# Varying a minibinder against a Micrococcaceae N-acetyltransferase

Our target is an N-acetyltransferase from Micrococcaceae.

Target sequence: MTGTPSAENNSTTVERIAHKNLRLEQDEDRERYELWQGEQFIGFLGYHDDDDVVEIQHTIIAERFGRQGYARALVTLVLDKLRSEGKKIIPQCSYVLDYLSRYPEYKDMVLRT

Starting minibinder: QVSEKALRGWFAFVEKIKEKFRDNPGLSDKQRRNYRSDALDLLRMVKEGVDVSEEELKKLHDYVMFN

Every structure and binding effect we discuss is a computed prediction, and none has been measured.

## 1. N34->R and D38->M

We begin on the binder's second helix, with N34->R and D38->M. N34 hydrogen-bonds to the target's backbone at D29 and R30. D38 forms salt bridges with target R30 and R32 and touches F44 and H58.

With these replacements, the binder is expected to bind far less tightly, and no reliable pose emerges. Removing an acid and adding a positive charge beside target arginines is a plausible cause, though we cannot separate the two effects.

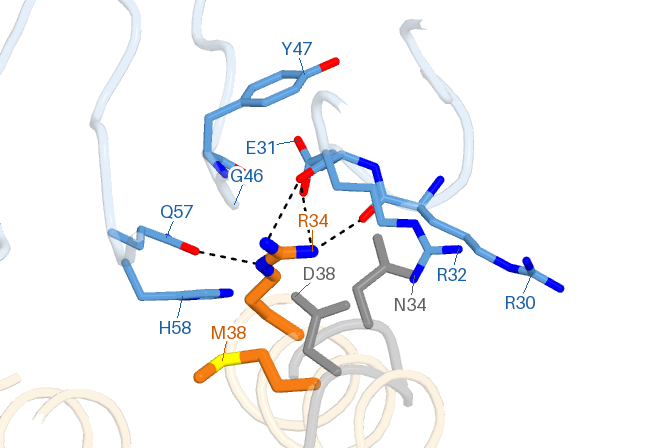
N34->R and D38->M near target R30, R32 and H58, with old side chains gray, new ones orange and target residues blue. Only one of the repeated predictions is pictured each time, with dashes for its possible hydrogen bonds; the description keeps to bonds found in a majority of the models.

## 2. K20->W

Now take K20->W, on the first helix. This lysine pairs with target E55 and hydrogen-bonds to Q92.

The predicted binding call is much weaker than for the parent, our best design so far. The complex has no dependable arrangement, perhaps because tryptophan is bulky and cannot supply the charge that complements E55.

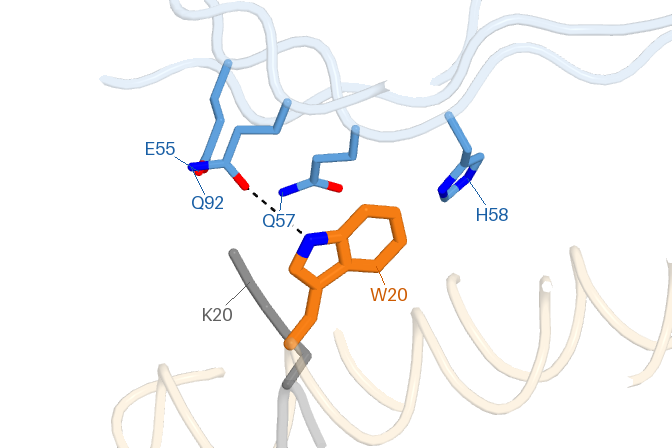
K20->W with target E55, Q57, H58 and Q92.

## 3. N34->Q

N34->Q lengthens the side chain that hydrogen-bonds to the target's D29 and R30 backbone.

This form is predicted to perform far worse than the parent, and it cannot be placed with confidence. The amide is still there, so reach probably matters: backbone partners offer little freedom to accommodate an extra carbon.

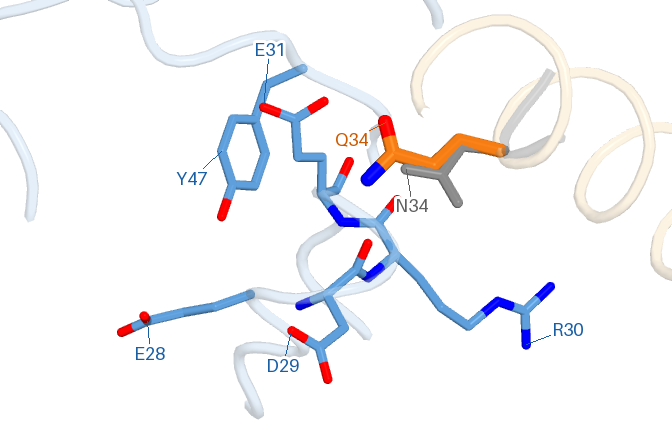
N34->Q, overlaid on the parent's pose, with target D29, R30 and E31.

## 4. L42->F

Next comes L42->F, on the second helix, where leucine rests against target I60.

The replacement improves predicted binding, and this mutant becomes the parent. Phenylalanine meets the same isoleucine, and its broader nonpolar face may cover it better.

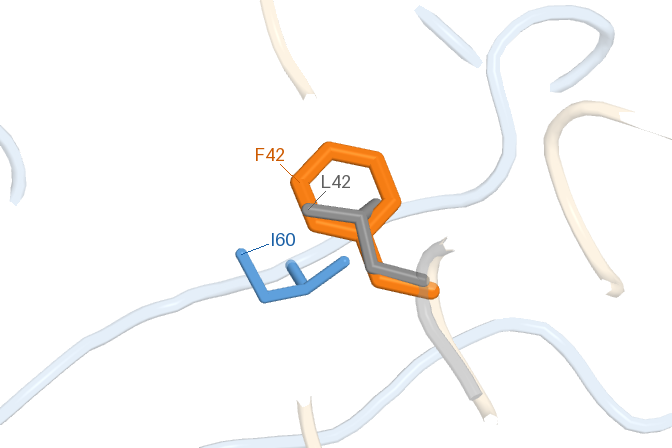
L42->F beside target I60.

## 5. Y35->Q

Consider Y35->Q, also on the second helix. The tyrosine hydrogen-bonds to target Q57 and lies against Q57 and H58.

In this mutant, the modelled interaction is greatly weakened, with no trustworthy pose. Glutamine can still make hydrogen bonds, so the missing ingredient may be nonpolar bulk.

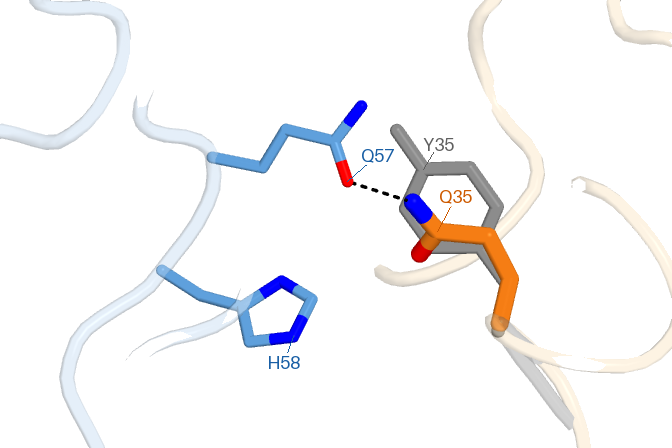
Y35->Q with target Q57 and H58.

## 6. Y35->P

Y35->P replaces that same ring, which contacts target Q57 and H58.

With proline here, affinity will probably fall sharply. Again the placement is uncertain. Proline has little reach and lacks the backbone NH that a helix uses, so it may distort the binding surface.

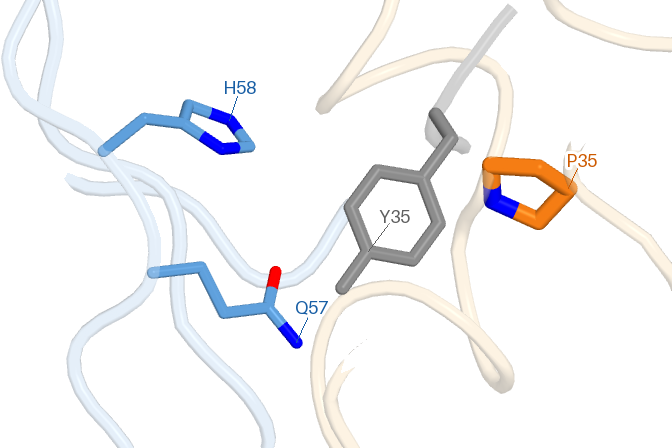
Y35->P, overlaid on the parent's pose, with target Q57 and H58.

## 7. M45->L

Further along the second helix, we have M45->L. Methionine sits against a nonpolar patch made of target F41, F44, I60, I61 and A62.

With leucine, the binder is expected to bind about as tightly, and the parent stays. Leucine keeps F41, F44 and A62 but loses I60 and I61. Apparently, covering part of the patch is enough.

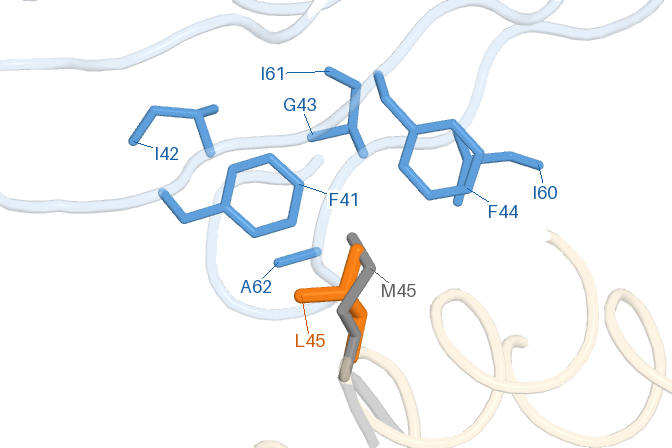
M45->L among target F41, F44, I60, I61 and A62.

## 8. F11->L and R36->K

This mutant combines F11->L on the first helix with R36->K on the second. Neither original residue touches the target consistently.

The predicted call is improved binding, so we carry both forward. The new side chains make no lasting target contact either, leaving the gain unexplained. An effect on the binder's own fold is possible, from either replacement or both.

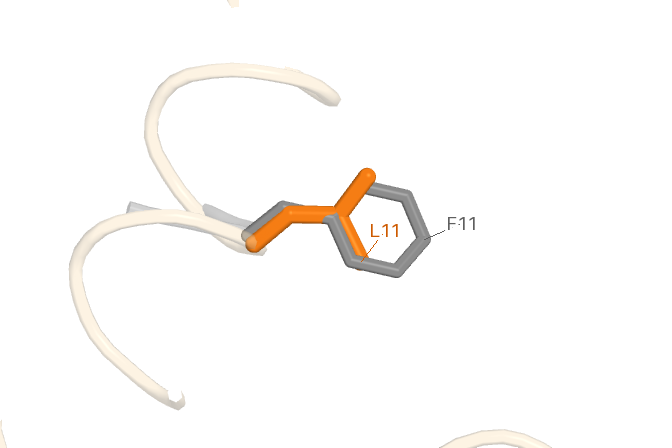
F11->L, with no target residue close enough to draw.

## 9. S3->R and E48->W

S3->R and E48->W both lie in binder loops. S3 hydrogen-bonds to target E63, and E48 forms a salt bridge with target R64.

This form is predicted to perform on a par with the parent, which we keep. The arginine only grazes E63, the tryptophan finds no steady partner, and binder V2 now rests on E63. The original polar links seem dispensable, although the new contact could be compensating.

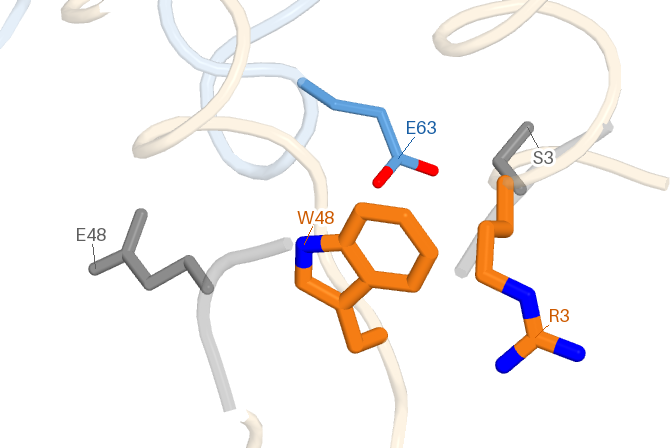
E48->W and S3->R with target E63, the old binder overlaid on the new pose.

## 10. K30->W and M45->W

Here are K30->W and M45->W, both on the second helix. K30 leans on target D29, while M45 covers the patch around target F41 and F44.

Together they severely weaken predicted binding, and no convincing complex forms. Tryptophan may be too large for a site that accepts methionine or leucine, but the change at 30 could equally be responsible.

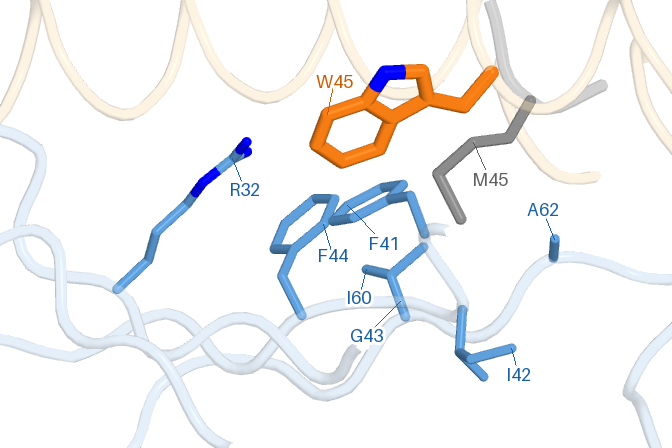
M45->W, overlaid on the parent's pose, with target F41, F44, I60 and A62.

## 11. Y35->L and E48->Y

Now we pair Y35->L with E48->Y. Recall that Y35 engages target Q57 and H58, and E48 pairs with target R64.

In this mutant, the modelled interaction is roughly preserved, and the parent stands. L35 just brushes Q57 and H58, Y48 makes no regular contact, and binder K20 loses its hydrogen bond to target Q92. Set beside glutamine and proline, leucine suggests that position 35 needs a nonpolar, helix-friendly residue more than a hydrogen bond.

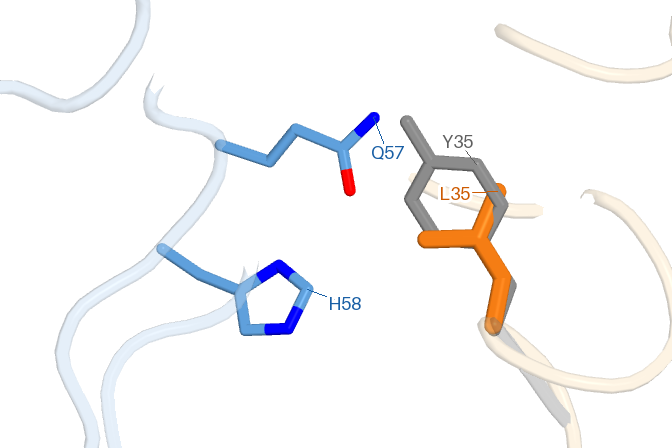
Y35->L with target Q57 and H58.

## 12. A6->D and Q31->E

A6->D and Q31->E put an acid on each of the first and second helices. In the parent, A6 touches target E63 and Q31 touches target H48.

With this pair, affinity will probably decrease. Both contacts persist, but D6 brings negative charge close to E63, which also loses its hydrogen bond from binder S3. Repulsion may contribute, though E31 is not tested separately.

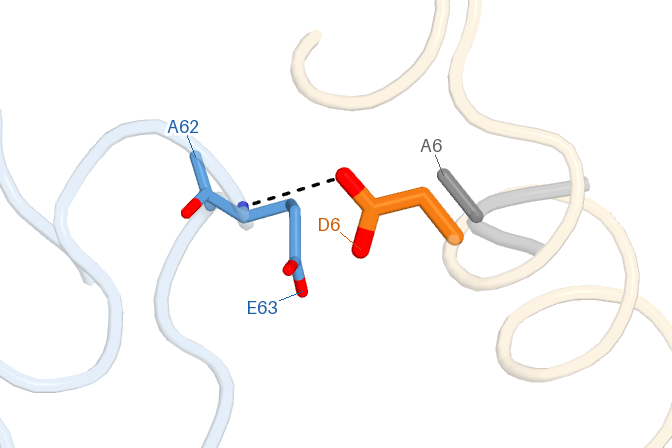
A6->D beside target A62 and E63.

## 13. F13->M and D41->Q

Take F13->M with D41->Q. On the first helix, F13 lies against target H58. On the second, D41 forms salt bridges with target R30 and R32.

The binder is expected to bind about as tightly, so the parent is unchanged. M13 still meets H58, and Q41 rests on R32 and F44. Binder N34, S37 and D38 lose polar links to R30, while N34 gains a hydrogen bond to target E31 and the S37 backbone gains one to R32. This rearrangement may offset the lost charge.

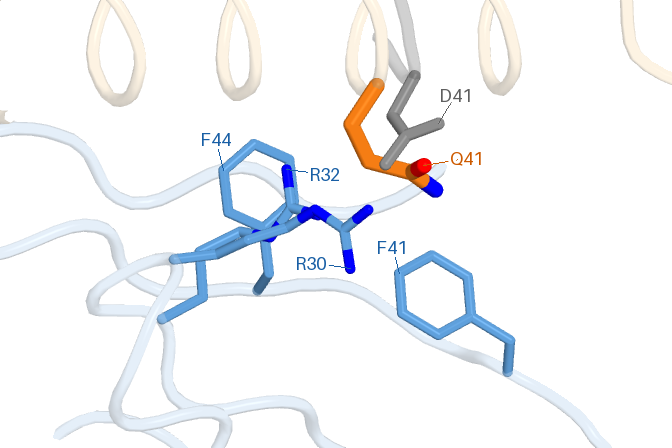
D41->Q with target R30, R32, F41 and F44.

## 14. A6->K and F42->Y

Next are A6->K, where alanine touches target E63, and F42->Y, where phenylalanine touches target I60.

The predicted call is weaker binding than the parent's. Both residues keep their partners, but lysine gains no salt bridge with E63. Position 6 may prefer a small residue, or tyrosine's hydroxyl may be unwelcome near nonpolar I60. The contacts do not tell us which.

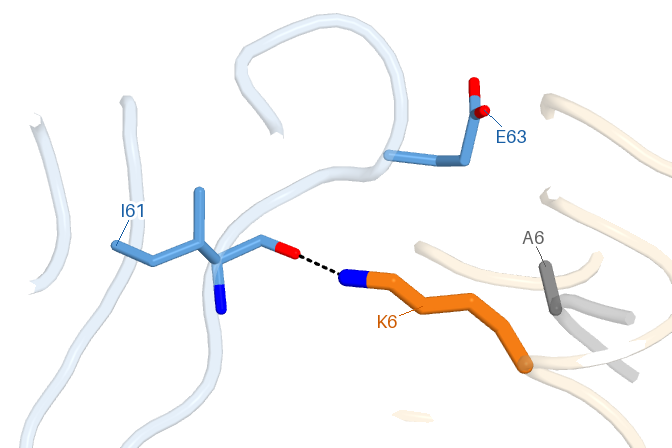
A6->K beside target I61 and E63.

## 15. F13->H and D38->E

This mutant carries F13->H and D38->E. F13 contacts target H58, while D38 hydrogen-bonds to H58, touches F44 and pairs with R30 and R32.

It is predicted to perform far worse than the parent, with no well-defined pose. Glutamate keeps the charge but may overshoot its partners, and histidine is more polar than phenylalanine or methionine. Either could account for the loss.

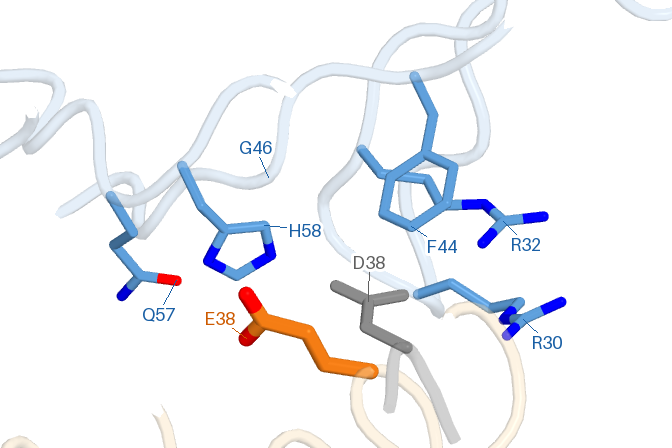
D38->E, overlaid on the parent's pose, with target R30, R32, F44 and H58.

## 16. K47->F

K47->F sits at the end of the second helix, where lysine has no sustained contact with the target.

The replacement greatly improves predicted binding, and we keep it. Phenylalanine has no steady target partner either, and binder S3 loses its hydrogen bond to target E63. The contacts do not explain this gain. Better packing within the binder is one guess.

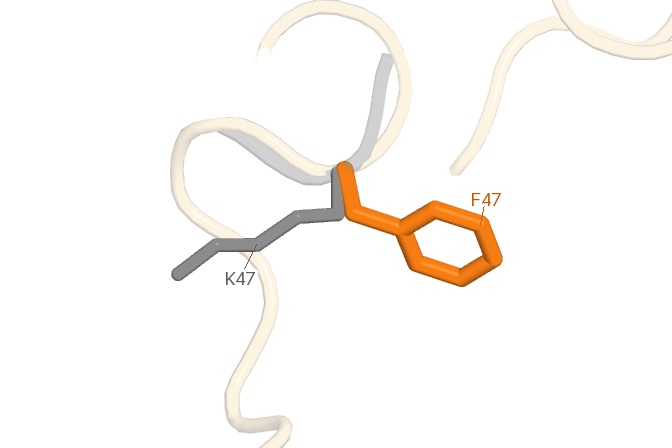
K47->F, with no target residue near enough to show.

## What this target wants

Our best design carries F11->L, R36->K, L42->F and K47->F. It has a confidently modelled interface and is predicted to bind far better than the starting design.

Final sequence: QVSEKALRGWLAFVEKIKEKFRDNPGLSDKQRRNYKSDALDFLRMVFEGVDVSEEELKKLHDYVMFN

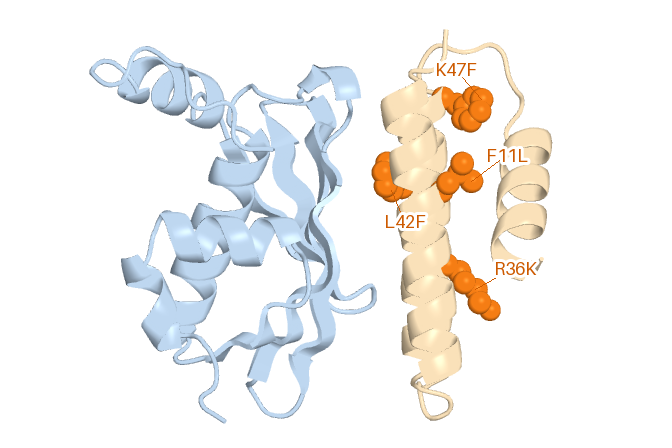
The final complex, with the target pale blue, the binder pale orange and the changed side chains as orange spheres.

The binder's second helix carries most of the interface. The predictions favor a short amide at 34 for the target's backbone and, less certainly, aspartate at 38 for target R30 and R32. They favor nonpolar residues nearby: tyrosine or leucine at 35, phenylalanine at 42, and methionine or leucine at 45. On the first helix, they favor lysine at 20 opposite target E55 and, on paired evidence, alanine at 6 and phenylalanine or methionine at 13. The binder's acids at 41 and 48 look negotiable.

The predictions argue against lengthening residue 34, tryptophan at 20, and glutamine or proline at 35. Charge at 6, tyrosine at 42 and tryptophan at 45 are suspect, though each comes with another replacement. Away from direct contact, they favor L11 with K36, and especially F47, so residues that do not grip the target deserve our attention too.